# A nanobody against an ApeI dehydratase-like protein

## The starting interface

Our target is an ApeI dehydratase-like domain-containing protein from Desulfobulbaceae, and our binder is a 121-residue nanobody.

Target sequence: MTLRHTVSSLATNMVGKICIPEDSPWFNGHFPDEPIFPGIAQIELACDLIADELQVPLQLIRLSRVKFKKIVRPGEILDIRATCGNKENSYTFTIMSEGRETCSGMIILQPSTTTSQSP

Starting nanobody: QVQLVESGGGSVQAGGSLRLSCAASGVTDRIYMMGWFRQAPGKQREFVAAIFRVVPATYYADSVKGRFTITRDNAKNTMYLQMDSLKPEDTAVYYCNAEIRISSFDYQTYWGQGTQVTVSS

Backbone model:
Amino acid sequence: MTLRHTVSSLATNMVGKICIPEDSPWFNGHFPDEPIFPGIAQIELACDLIADELQVPLQLIRLSRVKFKKIVRPGEILDIRATCGNKENSYTFTIMSEGRETCSGMIILQPSTTTSQSP
Amino acid sequence: QVQLVESGGGSVQAGGSLRLSCAASGVTDRIYMMGWFRQAPGKQREFVAAIFRVVPATYYADSVKGRFTITRDNAKNTMYLQMDSLKPEDTAVYYCNAEIRISSFDYQTYWGQGTQVTVSS
């Protein structure tokens, strides 16, 4: 069965917004001299946005062209945008905060079936 | 609503090992990250380790790298912390943490009640 040949061919502009709480565990004790929200956590949030839009569990297959341009600190609001890429299961994402890009890149995600798959 | 229950704490001599578990129940399909934090008496709570749901990545505090290993069993909604080569400085109450997606626009943090780890010389 090839779900990838039907609705997923439509371009979708997936948008999300999240406030990074000042009491988030990422800021306390993780980076004690400079509290920051890690880049890999930003990537997970982008993946979560896509998974919520598609309403299926997803598995990360590949990252590429990942750029981190701005440190994210407590209380910042992240604007997350993702769009379908040119290839099946491919997405691009951009995260903005305070009018500046914090993170961007390309992700390949695969629906997680009930079959066992290891990362 | 998520409930987190830690187990596996106890006393061990320096150089020994312990394995902590954190079982999550409730709306667990929205947990995007789980982690361990610890707090020694009179000190601030500090990060120990974290593991993500979709991204196959783990994160460790510098003080535990190479000695601690975090894993998860998504089918059981349980996270584990294998602690090897324990030192007296690892003595603390260890807290399980989960961050969940309330909506596509909001996330919330949950904490367990903690489990004591004591490492004697």

Numbering runs sequentially along each chain, without an antibody scheme. Every structure and binding change here is a computational prediction, not an observation.

The nanobody's CDR2 loop lies along a target helix, with binder Phe52 against target Ile40, Ala41 and Glu44, and its tip reaches target Leu60. CDR1 meets the same helix, while CDR3 extends to the target strand around Lys17. Binder residues from both loops and framework gather around target Pro25 and Trp26.

We build each variant on the best design so far, the incumbent, and compare it with that design.

## The helix face and the CDR3 flank

For p.Phe52Arg + p.Arg101Lys, the model expects binding to fall sharply. No reliable pose emerges, so we can only reason from the old contacts. Binder Phe52 covers a largely nonpolar patch that includes target Trp26 and Ile40, where a charge may be costly to bury. Binder Arg101, beside target Asp52, changes too, so the cause stays uncertain.

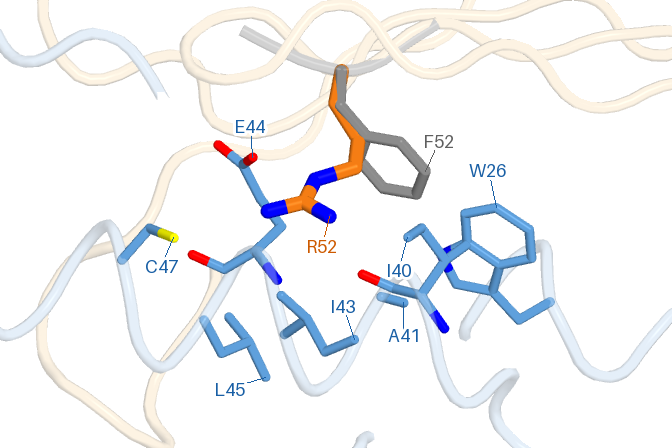
The p.Phe52Arg mutation laid onto the earlier pose near target Trp26, Ile40 and Glu44, with the old side chain gray, the new one orange and target residues blue. Dashes in these pictures mark polar contacts in a single prediction; the text goes by what most predictions agree on, which may be fewer bonds.

The p.Phe105Leu variant's affinity probably stays level with the incumbent's. Leucine keeps the contact with target Lys17 and gives up Gly16 as the pose shifts. The ring appears dispensable here, but we keep the starting design.

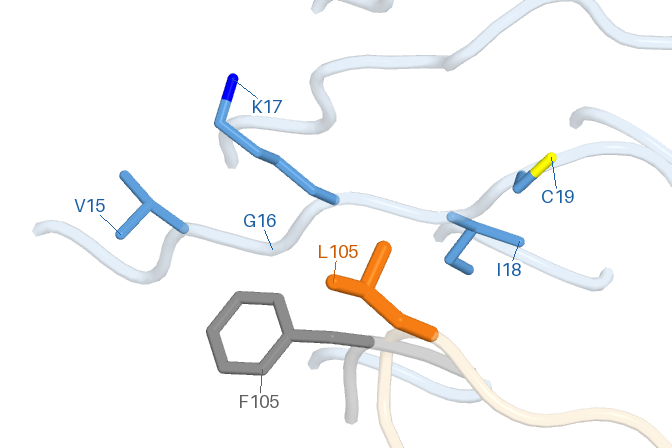
The p.Phe105Leu mutation beside target Gly16, Lys17 and Ile18.

As for p.Pro56Ser + p.Ala57Thr, the binder is predicted to end up binding worse. Its placement becomes uncertain. Binder Pro56 rests on target Leu60, while Ala57 only grazes target Ile40. Serine gives up proline's rigidity and nonpolar surface, which might unsettle the loop, although threonine could also contribute.

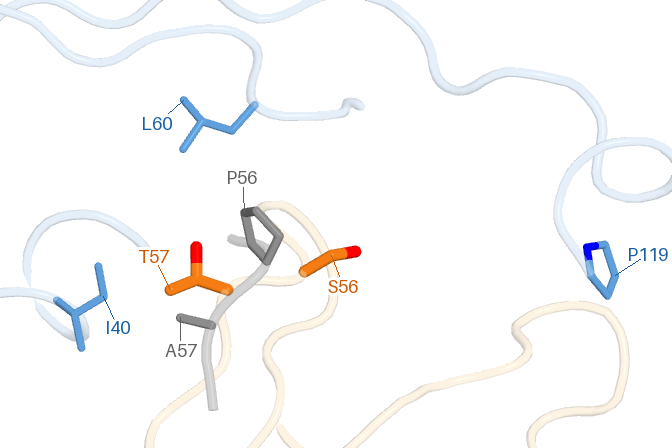
The p.Pro56Ser + p.Ala57Thr mutations with target Ile40 and Leu60.

Modelled with the target, p.Phe52Tyr + p.Glu99Arg is seemingly a weaker binder. Again we have no trustworthy pose. One mutation adds a hydroxyl to the ring on the target helix. The other reverses a charge at the edge of target Ser24, Pro25 and Trp26, and this pair alone cannot separate their effects.

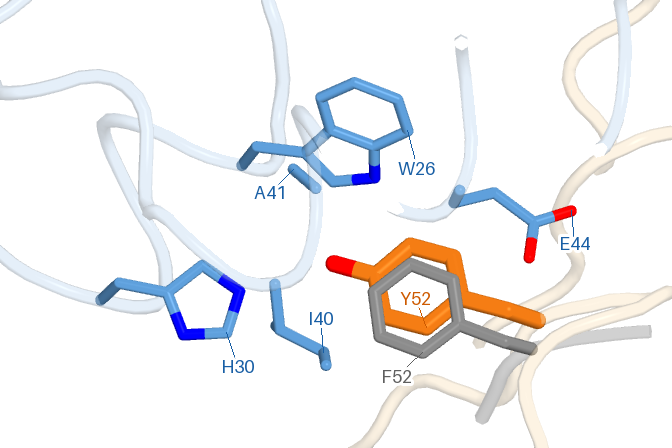
The p.Phe52Tyr mutation among target Trp26, Ile40, Ala41 and Glu44.

With p.Glu99Thr + p.Tyr107Glu, the model expects binding to hold. Binder Thr99 makes no lasting contact, and Glu107 keeps target Ile18 while trading Leu45 for Pro21. The pose shifts, and binder Arg101 also reaches target Ile18. Gains and losses may cancel, and the incumbent stays.

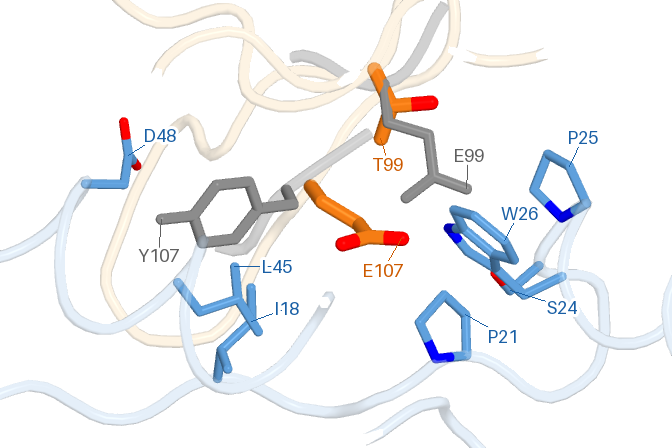
The p.Glu99Thr + p.Tyr107Glu mutations near target Ile18, Pro21, Trp26 and Leu45.

## From the CDR2 tip to the target's Trp26

The affinity of p.Val54Ile probably rises above the incumbent's. Like valine, isoleucine touches target Cys47, Gln59 and Leu60 and keeps a backbone hydrogen bond to Glu44. Now its backbone also bonds to that of target Leu60. The extra carbon plausibly seats the loop better between helix and strand, and we carry this mutation forward.

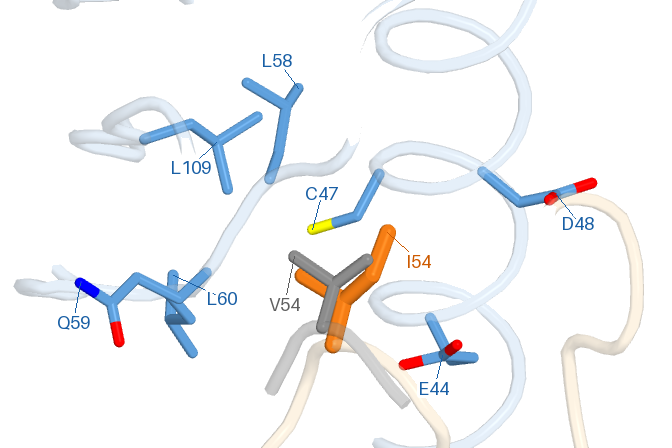
The p.Val54Ile mutation between target Glu44, Cys47, Gln59 and Leu60.

With p.Asp29Asn + p.Tyr32Leu, the binder ends up binding better in the prediction. Binder position 29 has no steady contact either way. Tyr32 spans target Glu44, Leu45 and Asp48, whereas leucine here touches only Asp48. The pose shifts, and binder Glu99 gains a hydrogen bond to target Ser24. Shedding a negative charge near an acidic helix might help, as might the smaller side chain. Both mutations join the incumbent.

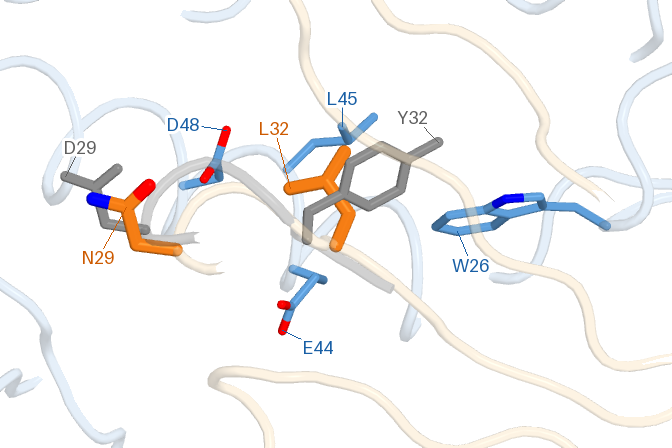
The p.Asp29Asn + p.Tyr32Leu mutations with target Glu44, Leu45 and Asp48.

The p.Tyr107Leu + p.Thr109Asp variant, modelled in the complex, appears to be a stronger binder. Binder Leu107 lies against target Ile18 and Pro21, good nonpolar partners. Asp109 keeps threonine's contact with target Pro25 and adds hydrogen bonds to Ser24 and Trp26. As the pose adjusts, target Trp26 leaves binder Phe52 and meets binder Phe37, Ala50 and Asn97, the last through a hydrogen bond. We keep both mutations, without knowing each one's share.

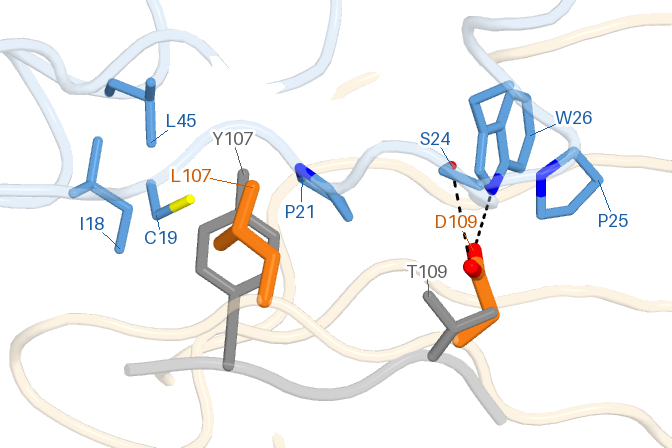
The p.Tyr107Leu + p.Thr109Asp mutations near target Ile18, Pro21, Ser24 and Trp26.

For p.Phe52Gly, the model expects binding to drop steeply. Glycine abandons target Ile40 and Ala41 and scarcely reaches Glu44. The pose moves, breaking the hydrogen bonds from binder Ile54 to target Leu60 and from binder Asn97 to target Trp26. Since this mutation stands alone, we can infer that the ring helps position the wider interface.

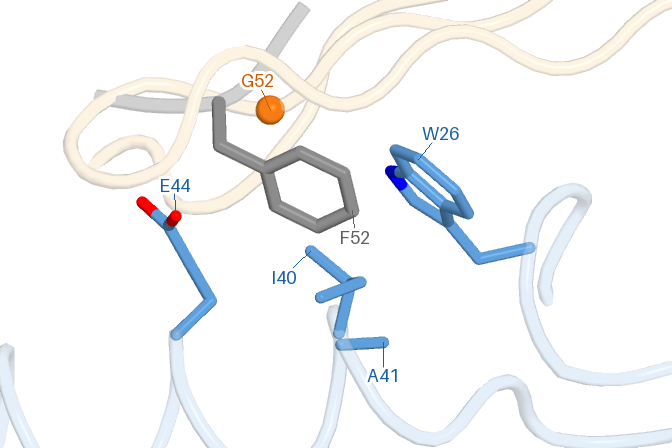
The p.Phe52Gly mutation facing target Ile40, Ala41 and Glu44.

The affinity of p.Asp109Asn probably matches the incumbent's. Asparagine retains the contact with target Pro25 and the hydrogen bond to Trp26, but loses the bond to Ser24. The negative charge therefore seems unnecessary, though Asp109 stays.

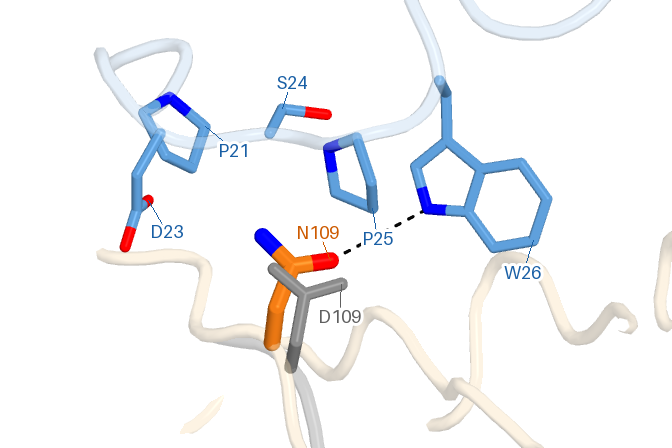
The p.Asp109Asn mutation beside target Ser24, Pro25 and Trp26.

## Along the helix and its neighbouring strands

As for p.Phe52Tyr + p.Ser104Lys, the binder is predicted to come out binding better. Tyrosine covers the same target residues as phenylalanine, and binder Lys104, like serine, only brushes target Lys17 and Ile18. The contacts do not explain the gain, but both mutations go forward. Tyrosine evidently can fit, so the earlier loss with it may reflect Arg99 or the different background.

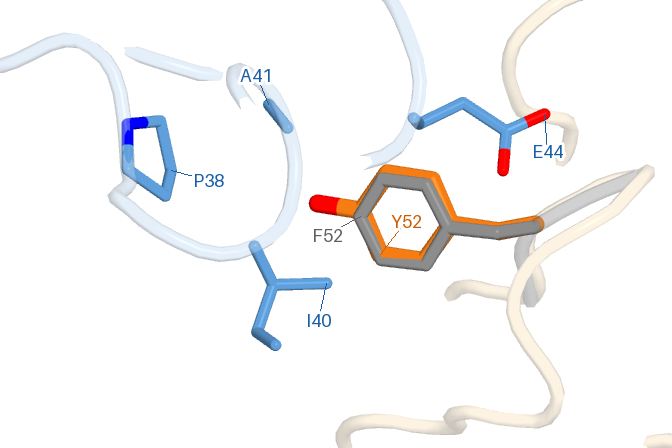
The p.Phe52Tyr mutation against target Ile40, Ala41 and Glu44.

Modelled with the target, p.Leu32Asp + p.Asn97Asp looks like a far weaker binder. It finds no convincing pose. In the incumbent, binder Leu32 now lies across target Glu44, Leu45 and Asp48, so aspartate would face like charges. Binder Asn97 hydrogen-bonds to target Trp26, and a charge there may be poorly solvated. Either could be responsible.

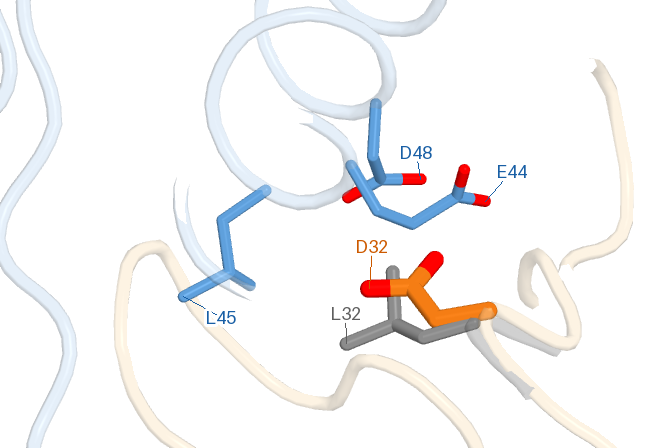
The p.Leu32Asp mutation laid onto the earlier pose beside target Glu44, Leu45 and Asp48.

For p.Ile54Val + p.Pro56Leu, the model expects a large fall in binding. Binder Val54 keeps the backbone hydrogen bonds but no longer reaches target Asp48. Leu56 leaves target Leu60 and just skims Gln59, while binder Val55 loses target Ile43. We have seen isoleucine outperform valine on its own, and losing the proline may loosen the loop further.

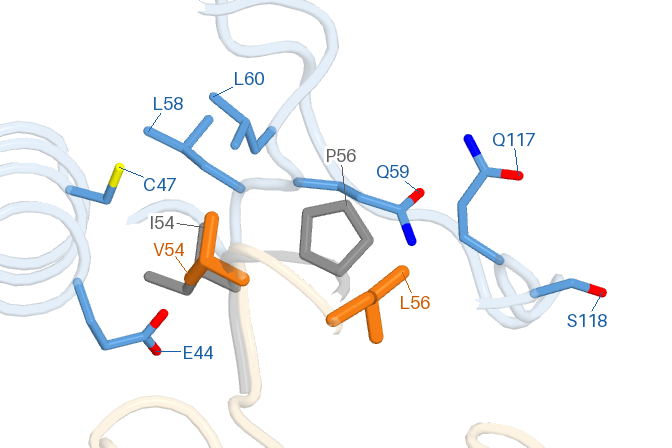
The p.Ile54Val + p.Pro56Leu mutations near target Glu44, Cys47, Gln59 and Leu60.

The p.Glu99Leu + p.Ser103Thr + p.Phe105Thr variant's affinity probably climbs above the incumbent's. Binder Leu99 gives up the hydrogen bond to target Ser24 but stays against Trp26, a natural partner for a nonpolar side chain. Thr103 has no stable contact. Thr105 preserves the contact with target Lys17 and a backbone bond to Cys19, and threonine generally suits strand-like geometry. Binder Leu107 also gains target Phe37. All three mutations go forward, with the credit unresolved.

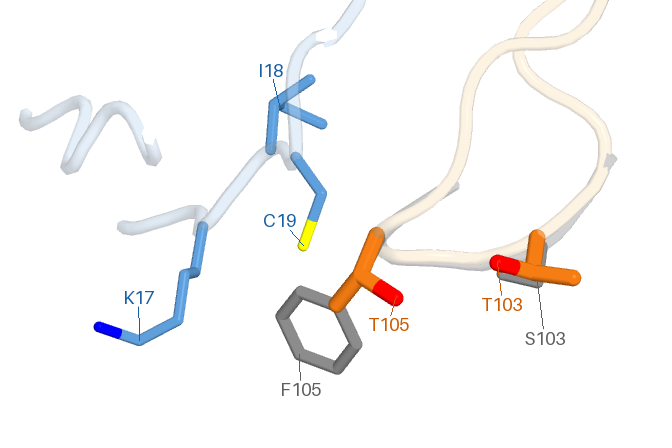
The p.Ser103Thr + p.Phe105Thr mutations along target Lys17, Ile18 and Cys19.

## The acidic patch and the aromatic contacts

As for p.Arg30His + p.Met33Phe, predicted binding ends up about where it was. Binder Arg30's salt bridge to target Asp52 gives way to a histidine hydrogen bond with Asp48. Binder Phe33 keeps target Trp26 and adds Ala41, but binder Leu99 loses Trp26. These look like even trades, and the incumbent stands.

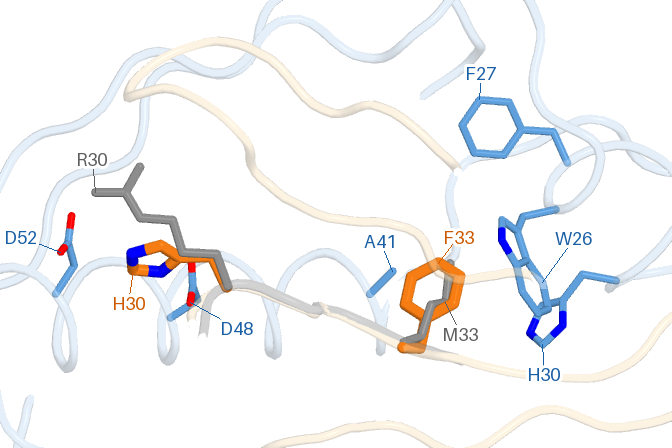
The p.Arg30His + p.Met33Phe mutations with target Trp26, Ala41, Asp48 and Asp52.

The p.Tyr52Val + p.Thr105Leu variant, as modelled, is seemingly a weaker binder. Binder Val52 holds target Ile40 and Glu44 but misses Ala41, and binder Arg53 loses its backbone bond to target Glu44. Leu105 keeps threonine's contacts. Given the glycine result, I suspect the missing ring, although this pair cannot prove it.

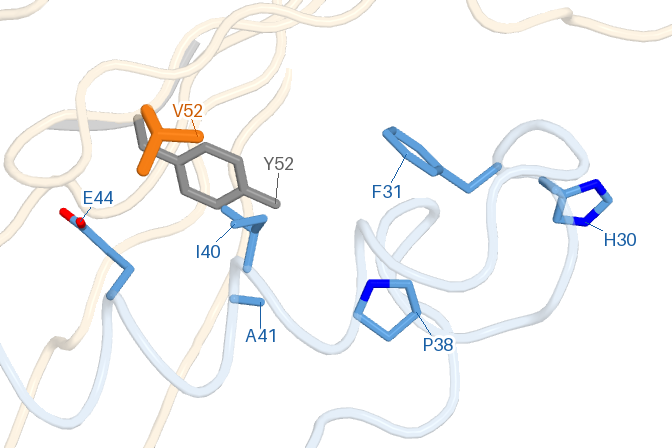
The p.Tyr52Val mutation facing target Ile40, Ala41 and Glu44.

For p.Tyr52Phe + p.Leu107Lys + p.Asp109Tyr, the model expects binding to fall a long way. Binder Phe52 keeps the same contacts, and Tyr109 spreads across target Pro21, Ser24, Pro25 and Trp26. Lys107, however, retains only target Ile18, losing Pro21, Phe37 and Leu45. Binder Arg30 and Leu32 also lose contacts on the helix. Lysine may suit this nonpolar patch poorly, yet glutamate was tolerated in an earlier background, so tyrosine's bulk at 109 is also a suspect.

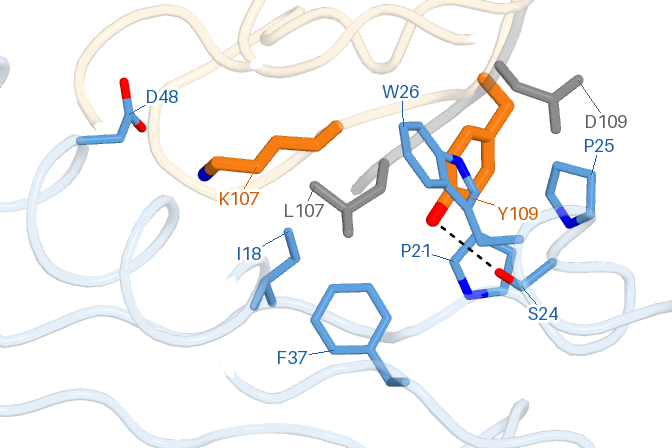
The p.Leu107Lys + p.Asp109Tyr mutations near target Ile18, Pro21, Trp26 and Phe37.

The affinity of p.Met34Phe + p.Leu99Ile probably sinks below the incumbent's. Binder position 34 remains at the fringe of target Trp26, and Ile99 still touches that ring. Binder Leu107 loses target Phe37, while binder Lys104 gains a salt bridge to target Glu53. These changes explain little, though residue 34 usually points into a nanobody's core, where a ring might disturb the loops.

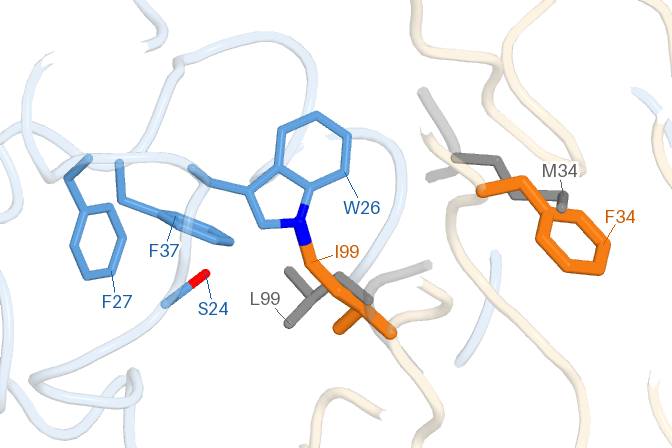
The p.Met34Phe + p.Leu99Ile mutations around target Trp26 and Phe37.

## What this target wants

Our best design is the incumbent established by p.Glu99Leu + p.Ser103Thr + p.Phe105Thr. It also carries p.Asp29Asn + p.Tyr32Leu + p.Phe52Tyr + p.Val54Ile + p.Ser104Lys + p.Tyr107Leu + p.Thr109Asp. It is predicted to bind far better than the starting nanobody, with a confidently modelled interface.

Final nanobody: QVQLVESGGGSVQAGGSLRLSCAASGVTNRILMMGWFRQAPGKQREFVAAIYRIVPATYYADSVKGRFTITRDNAKNTMYLQMDSLKPEDTAVYYCNALIRITKTDLQDYWGQGTQVTVSS

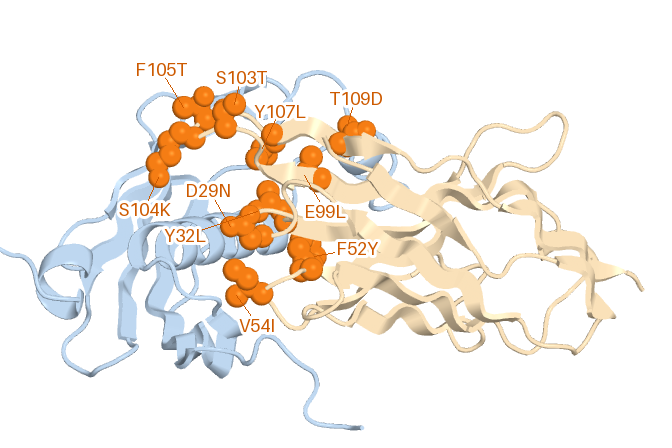
The final complex, with the target pale blue, the binder pale orange and side chains that differ from the start as orange spheres.

The predictions favor an aromatic ring at binder position 52, over target Ile40, Ala41 and Glu44. They favor isoleucine at 54, with Val55 and Pro56 completing a nonpolar tip whose backbone bonds to target Glu44 and Leu60. Binder Leu32 lies on the helix, while Arg30, Arg53 and Arg101 answer the charges of target Asp48 and Asp52.

Around target Trp26, the favored design offers nonpolar side chains, including Met33, Phe37 and Leu99, with a hydrogen bond from Asn97. Binder position 109 does well with a small polar residue, aspartate or asparagine, and Leu107 suits the patch around target Ile18 and Pro21. Position 105 accepts varied side chains, with its backbone bonding to target Cys19.

The clearest thing to avoid is stripping the ring from position 52. More tentatively, because these mutations came in combinations, the predictions discourage arginine at 52 or 99, replacing Pro56, aspartate at 32 or 97, phenylalanine at 34 with isoleucine at 99, and lysine at 107 with tyrosine at 109.